Scientist: The target is the baseplate hub distal subunit, or possibly one domain of it: MKPRLNIIPAVKIINVNGKEIKIPKLGFRQMKLMKDMQGVDDCMVGLLDSIRPGLTAAEADMVILHLLAFNKRIQTVQLVGGVEIDIDKAYMCAVYDFDFDGKTIHFKAPAVTDRFVSKIDILEKQFDRDKTGFDFDFREAPAFVLDWADEIIATIALDTPVGTIYGGSSIVGTI

The starting nanobody, numbered sequentially along its chain, is: DVQLVESGGGLVQPGGSLRLSCAASESISSLPRVAWYRQGPGEQRELVAVINNQDSLFYADSVKGRFTISRDNAKNMVYLLMSNLRPEDTAVYYCNRRRNSPWGQGTQVTVSS

The two are predicted to dock like this:
Amino acid sequence: MKPRLNIIPAVKIINVNGKEIKIPKLGFRQMKLMKDMQGVDDCMVGLLDSIRPGLTAAEADMVILHLLAFNKRIQTVQLVGGVEIDIDKAYMCAVYDFDFDGKTIHFKAPAVTDRFVSKIDILEKQFDRDKTGFDFDFREAPAFVLDWADEIIATIALDTPVGTIYGGSSIVGTI
Amino acid sequence: DVQLVESGGGLVQPGGSLRLSCAASESISSLPRVAWYRQGPGEQRELVAVINNQDSLFYADSVKGRFTISRDNAKNMVYLLMSNLRPEDTAVYYCNRRRNSPWGQGTQVTVSS
């Protein structure tokens, strides 16, 4: 009787926010499903859930970037317009805690499926009342508080000689 | 909100050194990054150096090997140590979190013989 050949599927292990994530090789079915689900993130949400449920939007962007590189959809290191881009240097850049008037205002990290219609909507939906310990009226707050919304919905960044690229889709679109 | 204030600029001869300081009004340990930018006469503001929340460093090609960015979380300070300065390093230097965050007044560095 011939011995069976044990084939362990290739994976790339990354650490995102202290979470160990196993980046898979995509099979024909997974590639076809992504091709057939156009426009919205439905295909990507399904794939991300199969890799690790409960990823935040920032964690998901990091996973997507490594998923694309591991599956040869993008190169890890390449020249774009004479500038070297290395996606292994991408980092999490969201901020969920802000100092205000000697206290800390806490926010929940957005989920992959969260949608927002304005900066105020981001602040009110993501505000973590339980962790903050008091109510906060974002509609009466100083104007600079609205800028926190940009940091809460930020995901990942990549620094380059010509500037910093924010967001997984923007990093991929530049490559 | 965190305010970032630049200081330490001045007039220096070519080949000289200068250390810029970026003082934060609140804790910098929670910021994803702090960066130095510069704007020379008639030029666009350009990225010079970055220190991120993983203590990874990035430098523009024009300053790599000559400039060093660092931070001191206990003092809420970010520094840019500039060595072997050249006339083309003449600019107003700014520290900021992101390009779309409010800019400070900056600090002038002039390199001339």

Colleague: All the structures and binding effects here are computed, and none is measured.

Scientist: The first step is S30T, in the binder's CDR1. What does it do to complex formation?

Colleague: It is predicted to leave it essentially unaffected. Neither serine nor threonine makes a lasting contact with the target, so the extra methyl group has little to act on. The starting design remains the incumbent, our best so far.

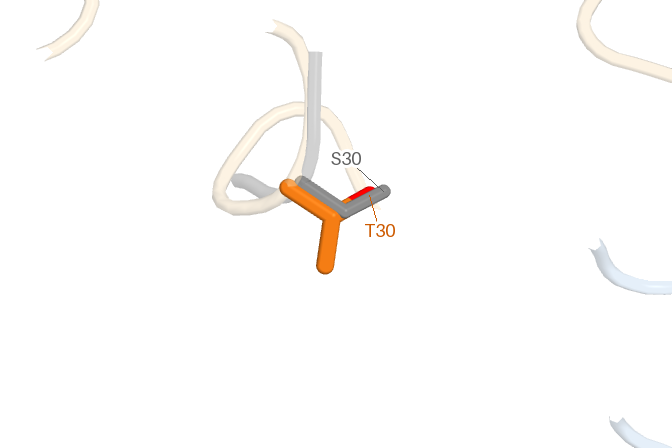
S30T, with no target residue near enough to draw; close-ups show the old side chain in gray, the new one in orange and target residues in blue. Each close-up shows one of several predicted models, with close polar atoms joined by dashes; the text follows the consensus of the predictions, so the two can differ.

Scientist: Would N53Y in CDR2, together with R98V in CDR3, make it bind any differently?

Colleague: Yes, more weakly, by prediction. N53 hydrogen-bonds to the backbone of target M92, while R98 bonds to the backbone of target D150 and rests against Y166. Valine has no side-chain donor, and tyrosine's lies much farther out. Either loss could matter, but the variant can't be placed reliably and the substitutions came together, so neither is carried forward.

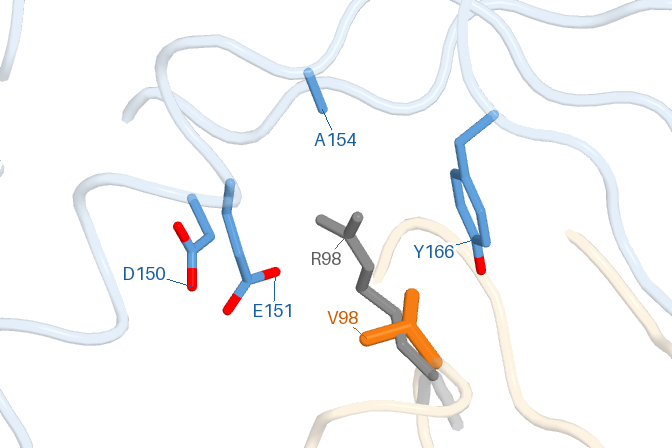
R98V, laid onto the earlier design's pose, with target D150, E151, A154 and Y166.

Scientist: What happens to binding if we go with N52K, in CDR2?

Colleague: It is expected to weaken. N52 sits against the ring of target Y91, and with lysine the modelled arrangement becomes uncertain. A long, charged chain may not fit where the compact amide does, so asparagine stays.

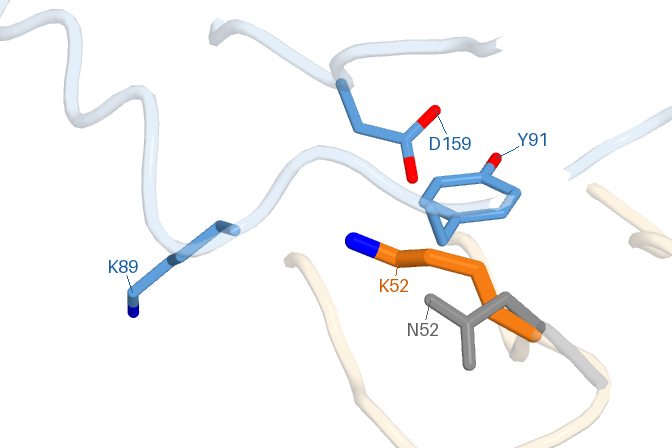
N52K, laid onto the earlier design's pose, with target K89, Y91 and D159.

Scientist: After R33H in CDR1, how well does it bind?

Colleague: Less well than before, the prediction says. R33 forms a salt bridge with target D159, hydrogen-bonds to Y91 and T164, and lies against Y91. Histidine is shorter and mostly neutral, so it probably can't sustain that network. No dependable pose emerges, and we keep arginine.

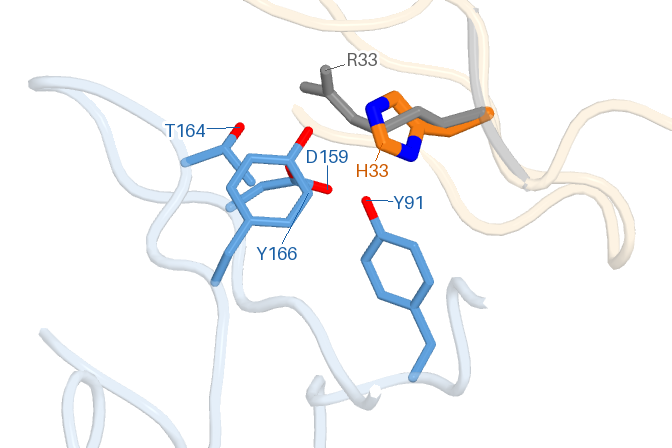
R33H, laid onto the earlier design's pose, with target Y91, D159, T164 and Y166.

Scientist: F58Y, in CDR2: keep or toss?

Colleague: Toss; predicted binding worsens. F58 lies across target D159, T160 and P161. Tyrosine adds only a hydroxyl, yet the variant has no trustworthy placement. Perhaps there is no room to lengthen the ring.

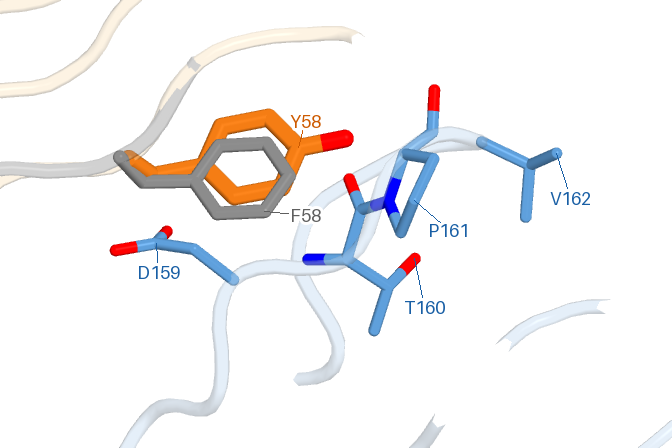
F58Y, laid onto the earlier design's pose, with target D159, T160, P161 and V162.

Scientist: How does S101L, in CDR3, affect complex formation?

Colleague: It is predicted to be strongly favoured. Serine has no persistent partner, whereas leucine reaches D147 and E151, a turn apart on a target helix. Those residues are acidic, but their side chains have carbon stems, which leucine plausibly covers while leaving the charged tips exposed. This becomes the incumbent.

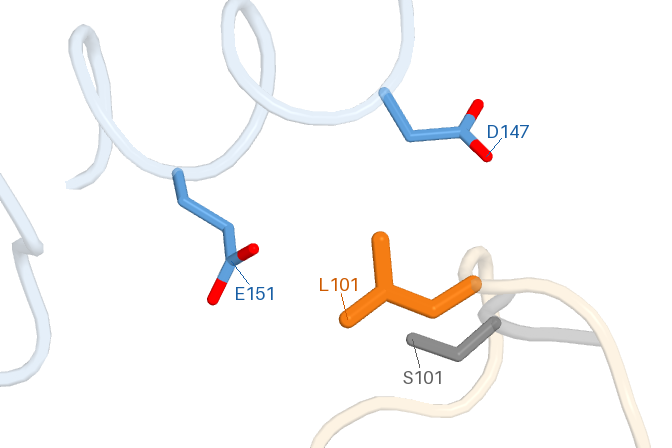
S101L with target D147 and E151.

Scientist: Would P102L, next door, bind any differently from that incumbent?

Colleague: Yes, more weakly in the prediction. P102 nestles against target D147, and leucine only grazes it despite being larger. Proline also restricts the backbone, which may help position the loop. Proline stays.

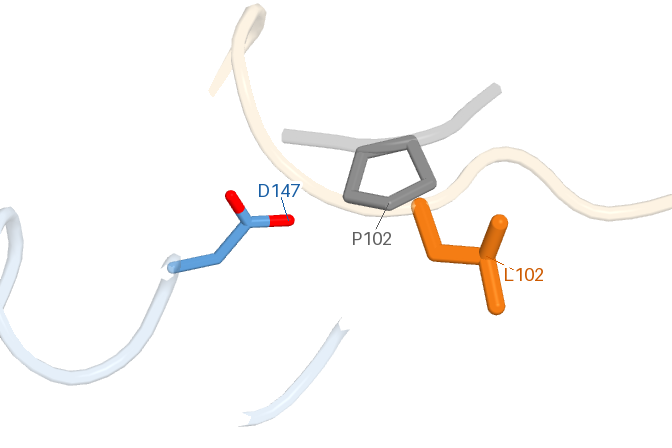
P102L with target D147.

Scientist: What happens if we go with F58V?

Colleague: Predicted binding improves a great deal. Valine touches the same target residues as phenylalanine: D159, T160 and P161. Elsewhere, binder R33 gains contact with target T164, and binder D61 loses contact with P161. Given the tyrosine result, I infer that a smaller side chain lets the surfaces seat better. The new incumbent carries S101L and F58V.

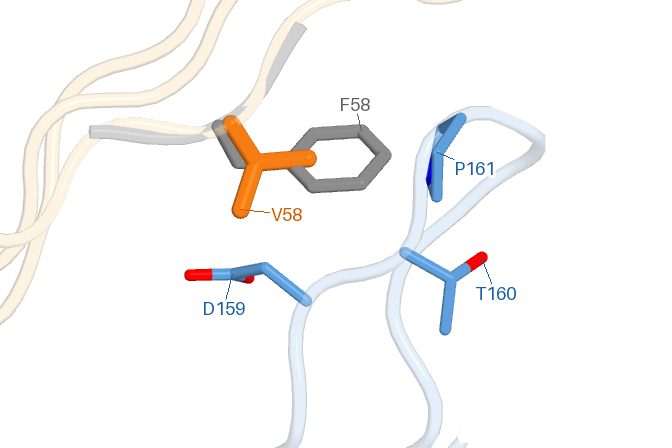
F58V with target D159, T160 and P161.

Scientist: After N52R and P102A together, how well does it bind?

Colleague: Probably far less well, going by the prediction. The pair replaces the asparagine against target Y91 and the proline against target D147, and no convincing pose remains. Each position has already fared worse with another substitution, so either or both could be responsible. Both are dropped.

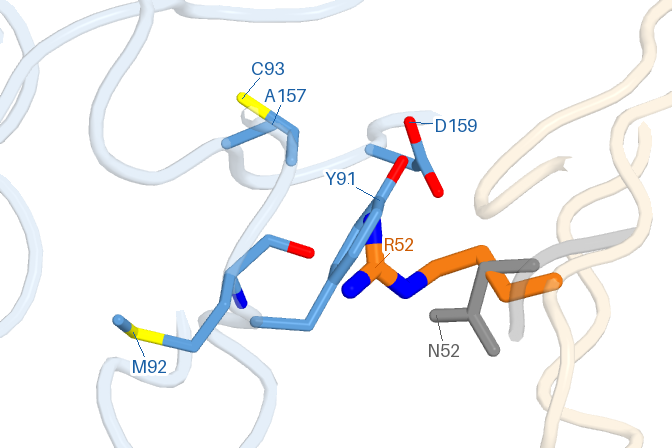
N52R, laid onto the earlier design's pose, with target Y91, M92, C93, A157 and D159.

Scientist: S30R in CDR1 with S56L in CDR2: keep or toss?

Colleague: Either; predicted binding is about the same. Neither serine holds a steady contact, while R30 forms a salt bridge with target D99 and L56 leans on target K89. Those new contacts bring no net gain, so the incumbent stands.

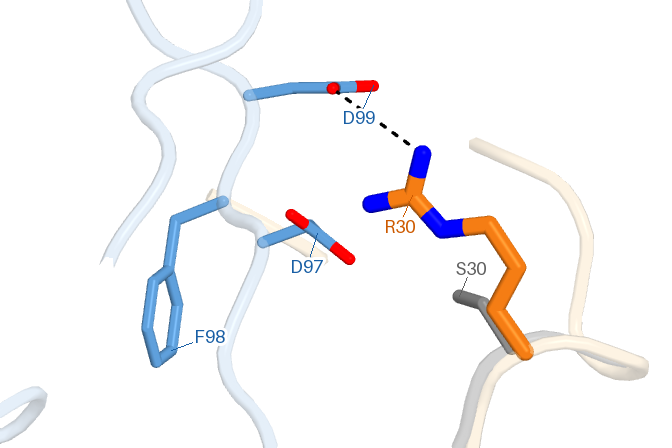
S30R with target D97, F98 and D99.

Scientist: What is the outlook for complex formation with R33Q?

Colleague: It is predicted to be strongly disfavoured. In this incumbent, R33 pairs with target D159 and hydrogen-bonds to Y166 as well as Y91 and T164. Glutamine can donate hydrogen bonds, but it lacks arginine's charge and reach, which may be why the variant finds no reliable pose. We discard it.

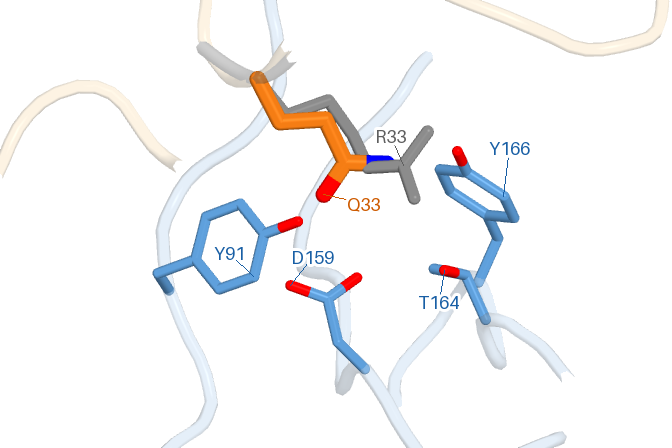
R33Q, laid onto the earlier design's pose, with target Y91, D159, T164 and Y166.

Scientist: Would P32S in CDR1, plus R97M in CDR3, change how it binds?

Colleague: Yes, it is expected to bind much more weakly. P32 rests on target C93 and V95, and R97 forms a salt bridge with target E151. Neither replacement keeps a stable contact, and the binder shifts. Its D1 and E26 lose their contacts around target F144 and D99, while its L57 backbone finds target K89 and its N100 finds E151. Those gains apparently don't compensate. I can't divide the blame between the substitutions, and neither is kept.

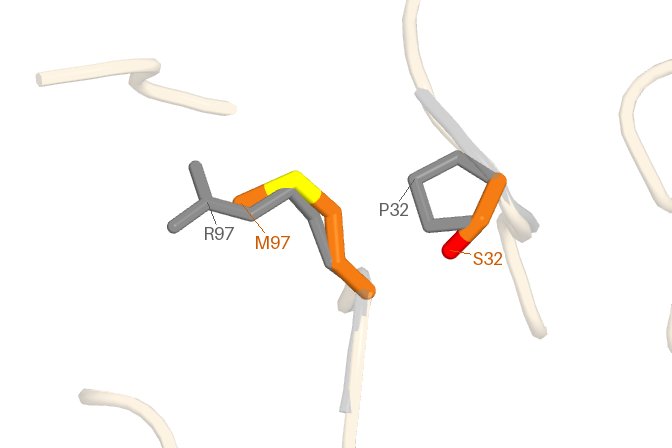
P32S and R97M, with the old binder laid onto the new pose and no target residue near enough to draw.

Scientist: What happens to binding with R33Y?

Colleague: It gets much weaker in the prediction, and the pose is left unresolved. Tyrosine offers a flat surface and a hydroxyl for the target's Y91, T164 and Y166, but no charge for D159. Histidine, glutamine and tyrosine all fall short, which suggests that arginine's combination of charge, length and donors matters. R33 stays.

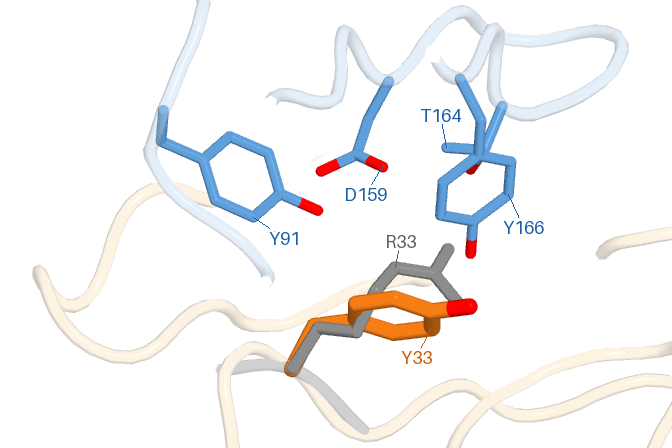
R33Y, laid onto the earlier design's pose, with target Y91, D159, T164 and Y166.

Scientist: After S56L alone, how well does it bind?

Colleague: Far less well, as computed, so it is set aside. S56 has no regular contact to lose, and the leucine variant can't be placed with confidence, so contacts don't explain this. The same substitution was neutral alongside S30R, which hints that R30's salt bridge to target D99 offset a cost.

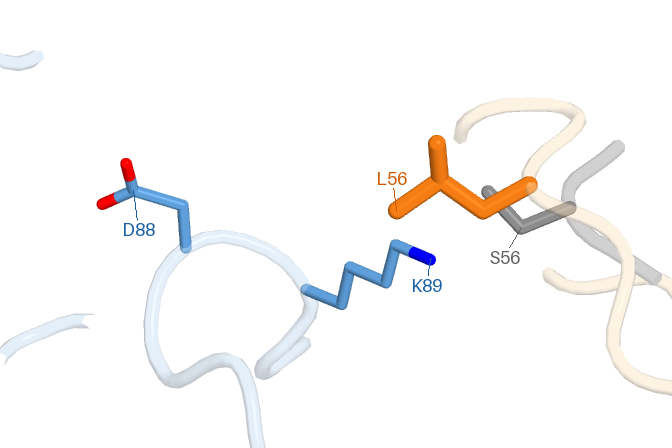
S56L with target D88 and K89.

Scientist: V58T: keep or toss?

Colleague: Either; binding is predicted to be roughly unchanged. Threonine has nearly valine's shape and meets the same target D159, T160 and P161. Size and shape therefore seem to matter more here than being wholly nonpolar. The incumbent keeps valine.

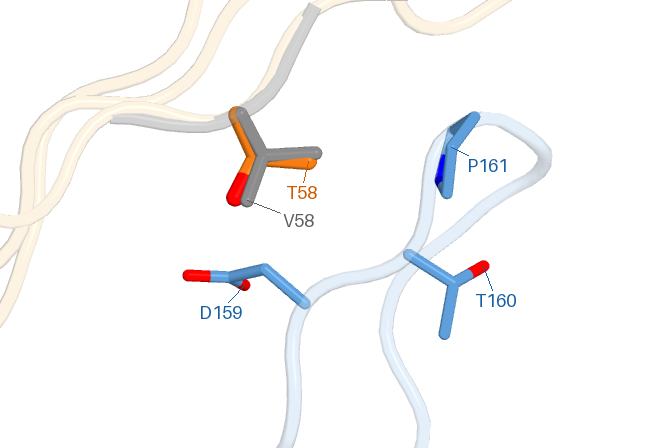
V58T with target D159, T160 and P161.

Scientist: What do L31F in CDR1 and R99E in CDR3 do to complex formation?

Colleague: It is predicted to be favoured. Binder position 31 has no lasting target contact with either side chain. R99 has none either, but E99 lies against target Y166 and hydrogen-bonds to it, a natural role for a carboxylate beside a tyrosine hydroxyl. Meanwhile, binder D1 loses a backbone hydrogen bond with target D99. The glutamate is the more visible explanation, but phenylalanine could help shape CDR1, and neither is tested alone. Both join the incumbent.

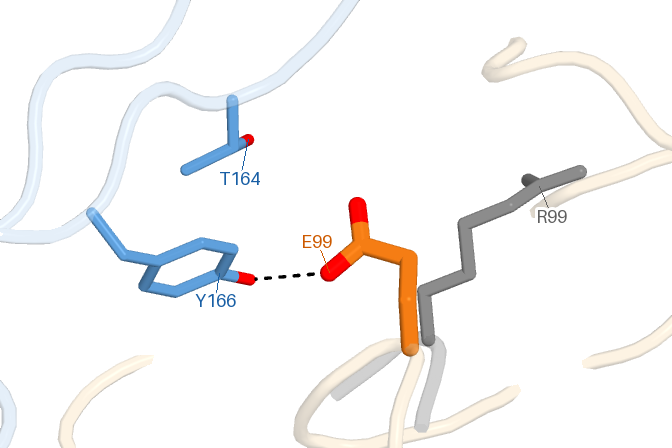
R99E with target T164 and Y166.

Scientist: Which design comes out best overall?

Colleague: The one carrying L31F, F58V, R99E and S101L. It is predicted to bind far better than the start, with a confidently modelled interface: DVQLVESGGGLVQPGGSLRLSCAASESISSFPRVAWYRQGPGEQRELVAVINNQDSLVYADSVKGRFTISRDNAKNMVYLLMSNLRPEDTAVYYCNRRENLPWGQGTQVTVSS

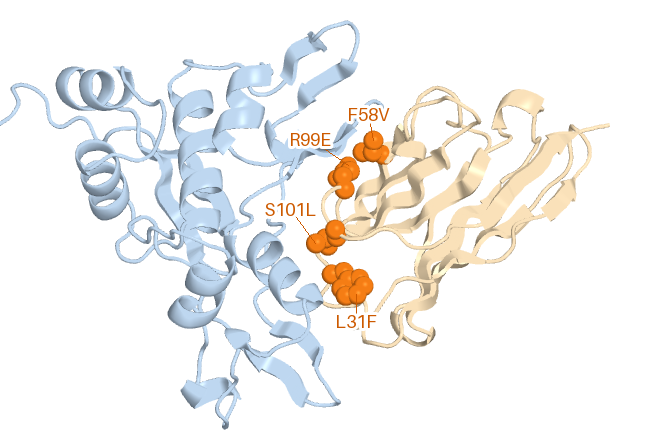
The whole final complex, with the target in pale blue, the binder in pale orange and side chains that differ from the start as orange spheres.

Scientist: So what does this target want from a binder?

Colleague: The predictions favour arginine at binder position 33, pairing with target D159 and bonding to Y91, T164 and Y166. They favour a small, branched valine or threonine at 58 against target D159 through P161, and leucine at 101 with proline at 102 against the helix bearing D147 and E151. Asparagine at 52 suits target Y91.

Evidence from paired substitutions is less specific. It supports keeping binder P32 against target C93 and V95, N53 at the M92 backbone, R97 paired with E151 and R98 beside Y166, and adding E99 at Y166 together with F31.

The predictions argue against replacing R33 or P102, aromatic rings at 58, long basic side chains at 52, and leucine at 56 on its own. An extra contact alone doesn't ensure better predicted binding; the largest gains come from filling unused space at 101 and trimming bulk at 58.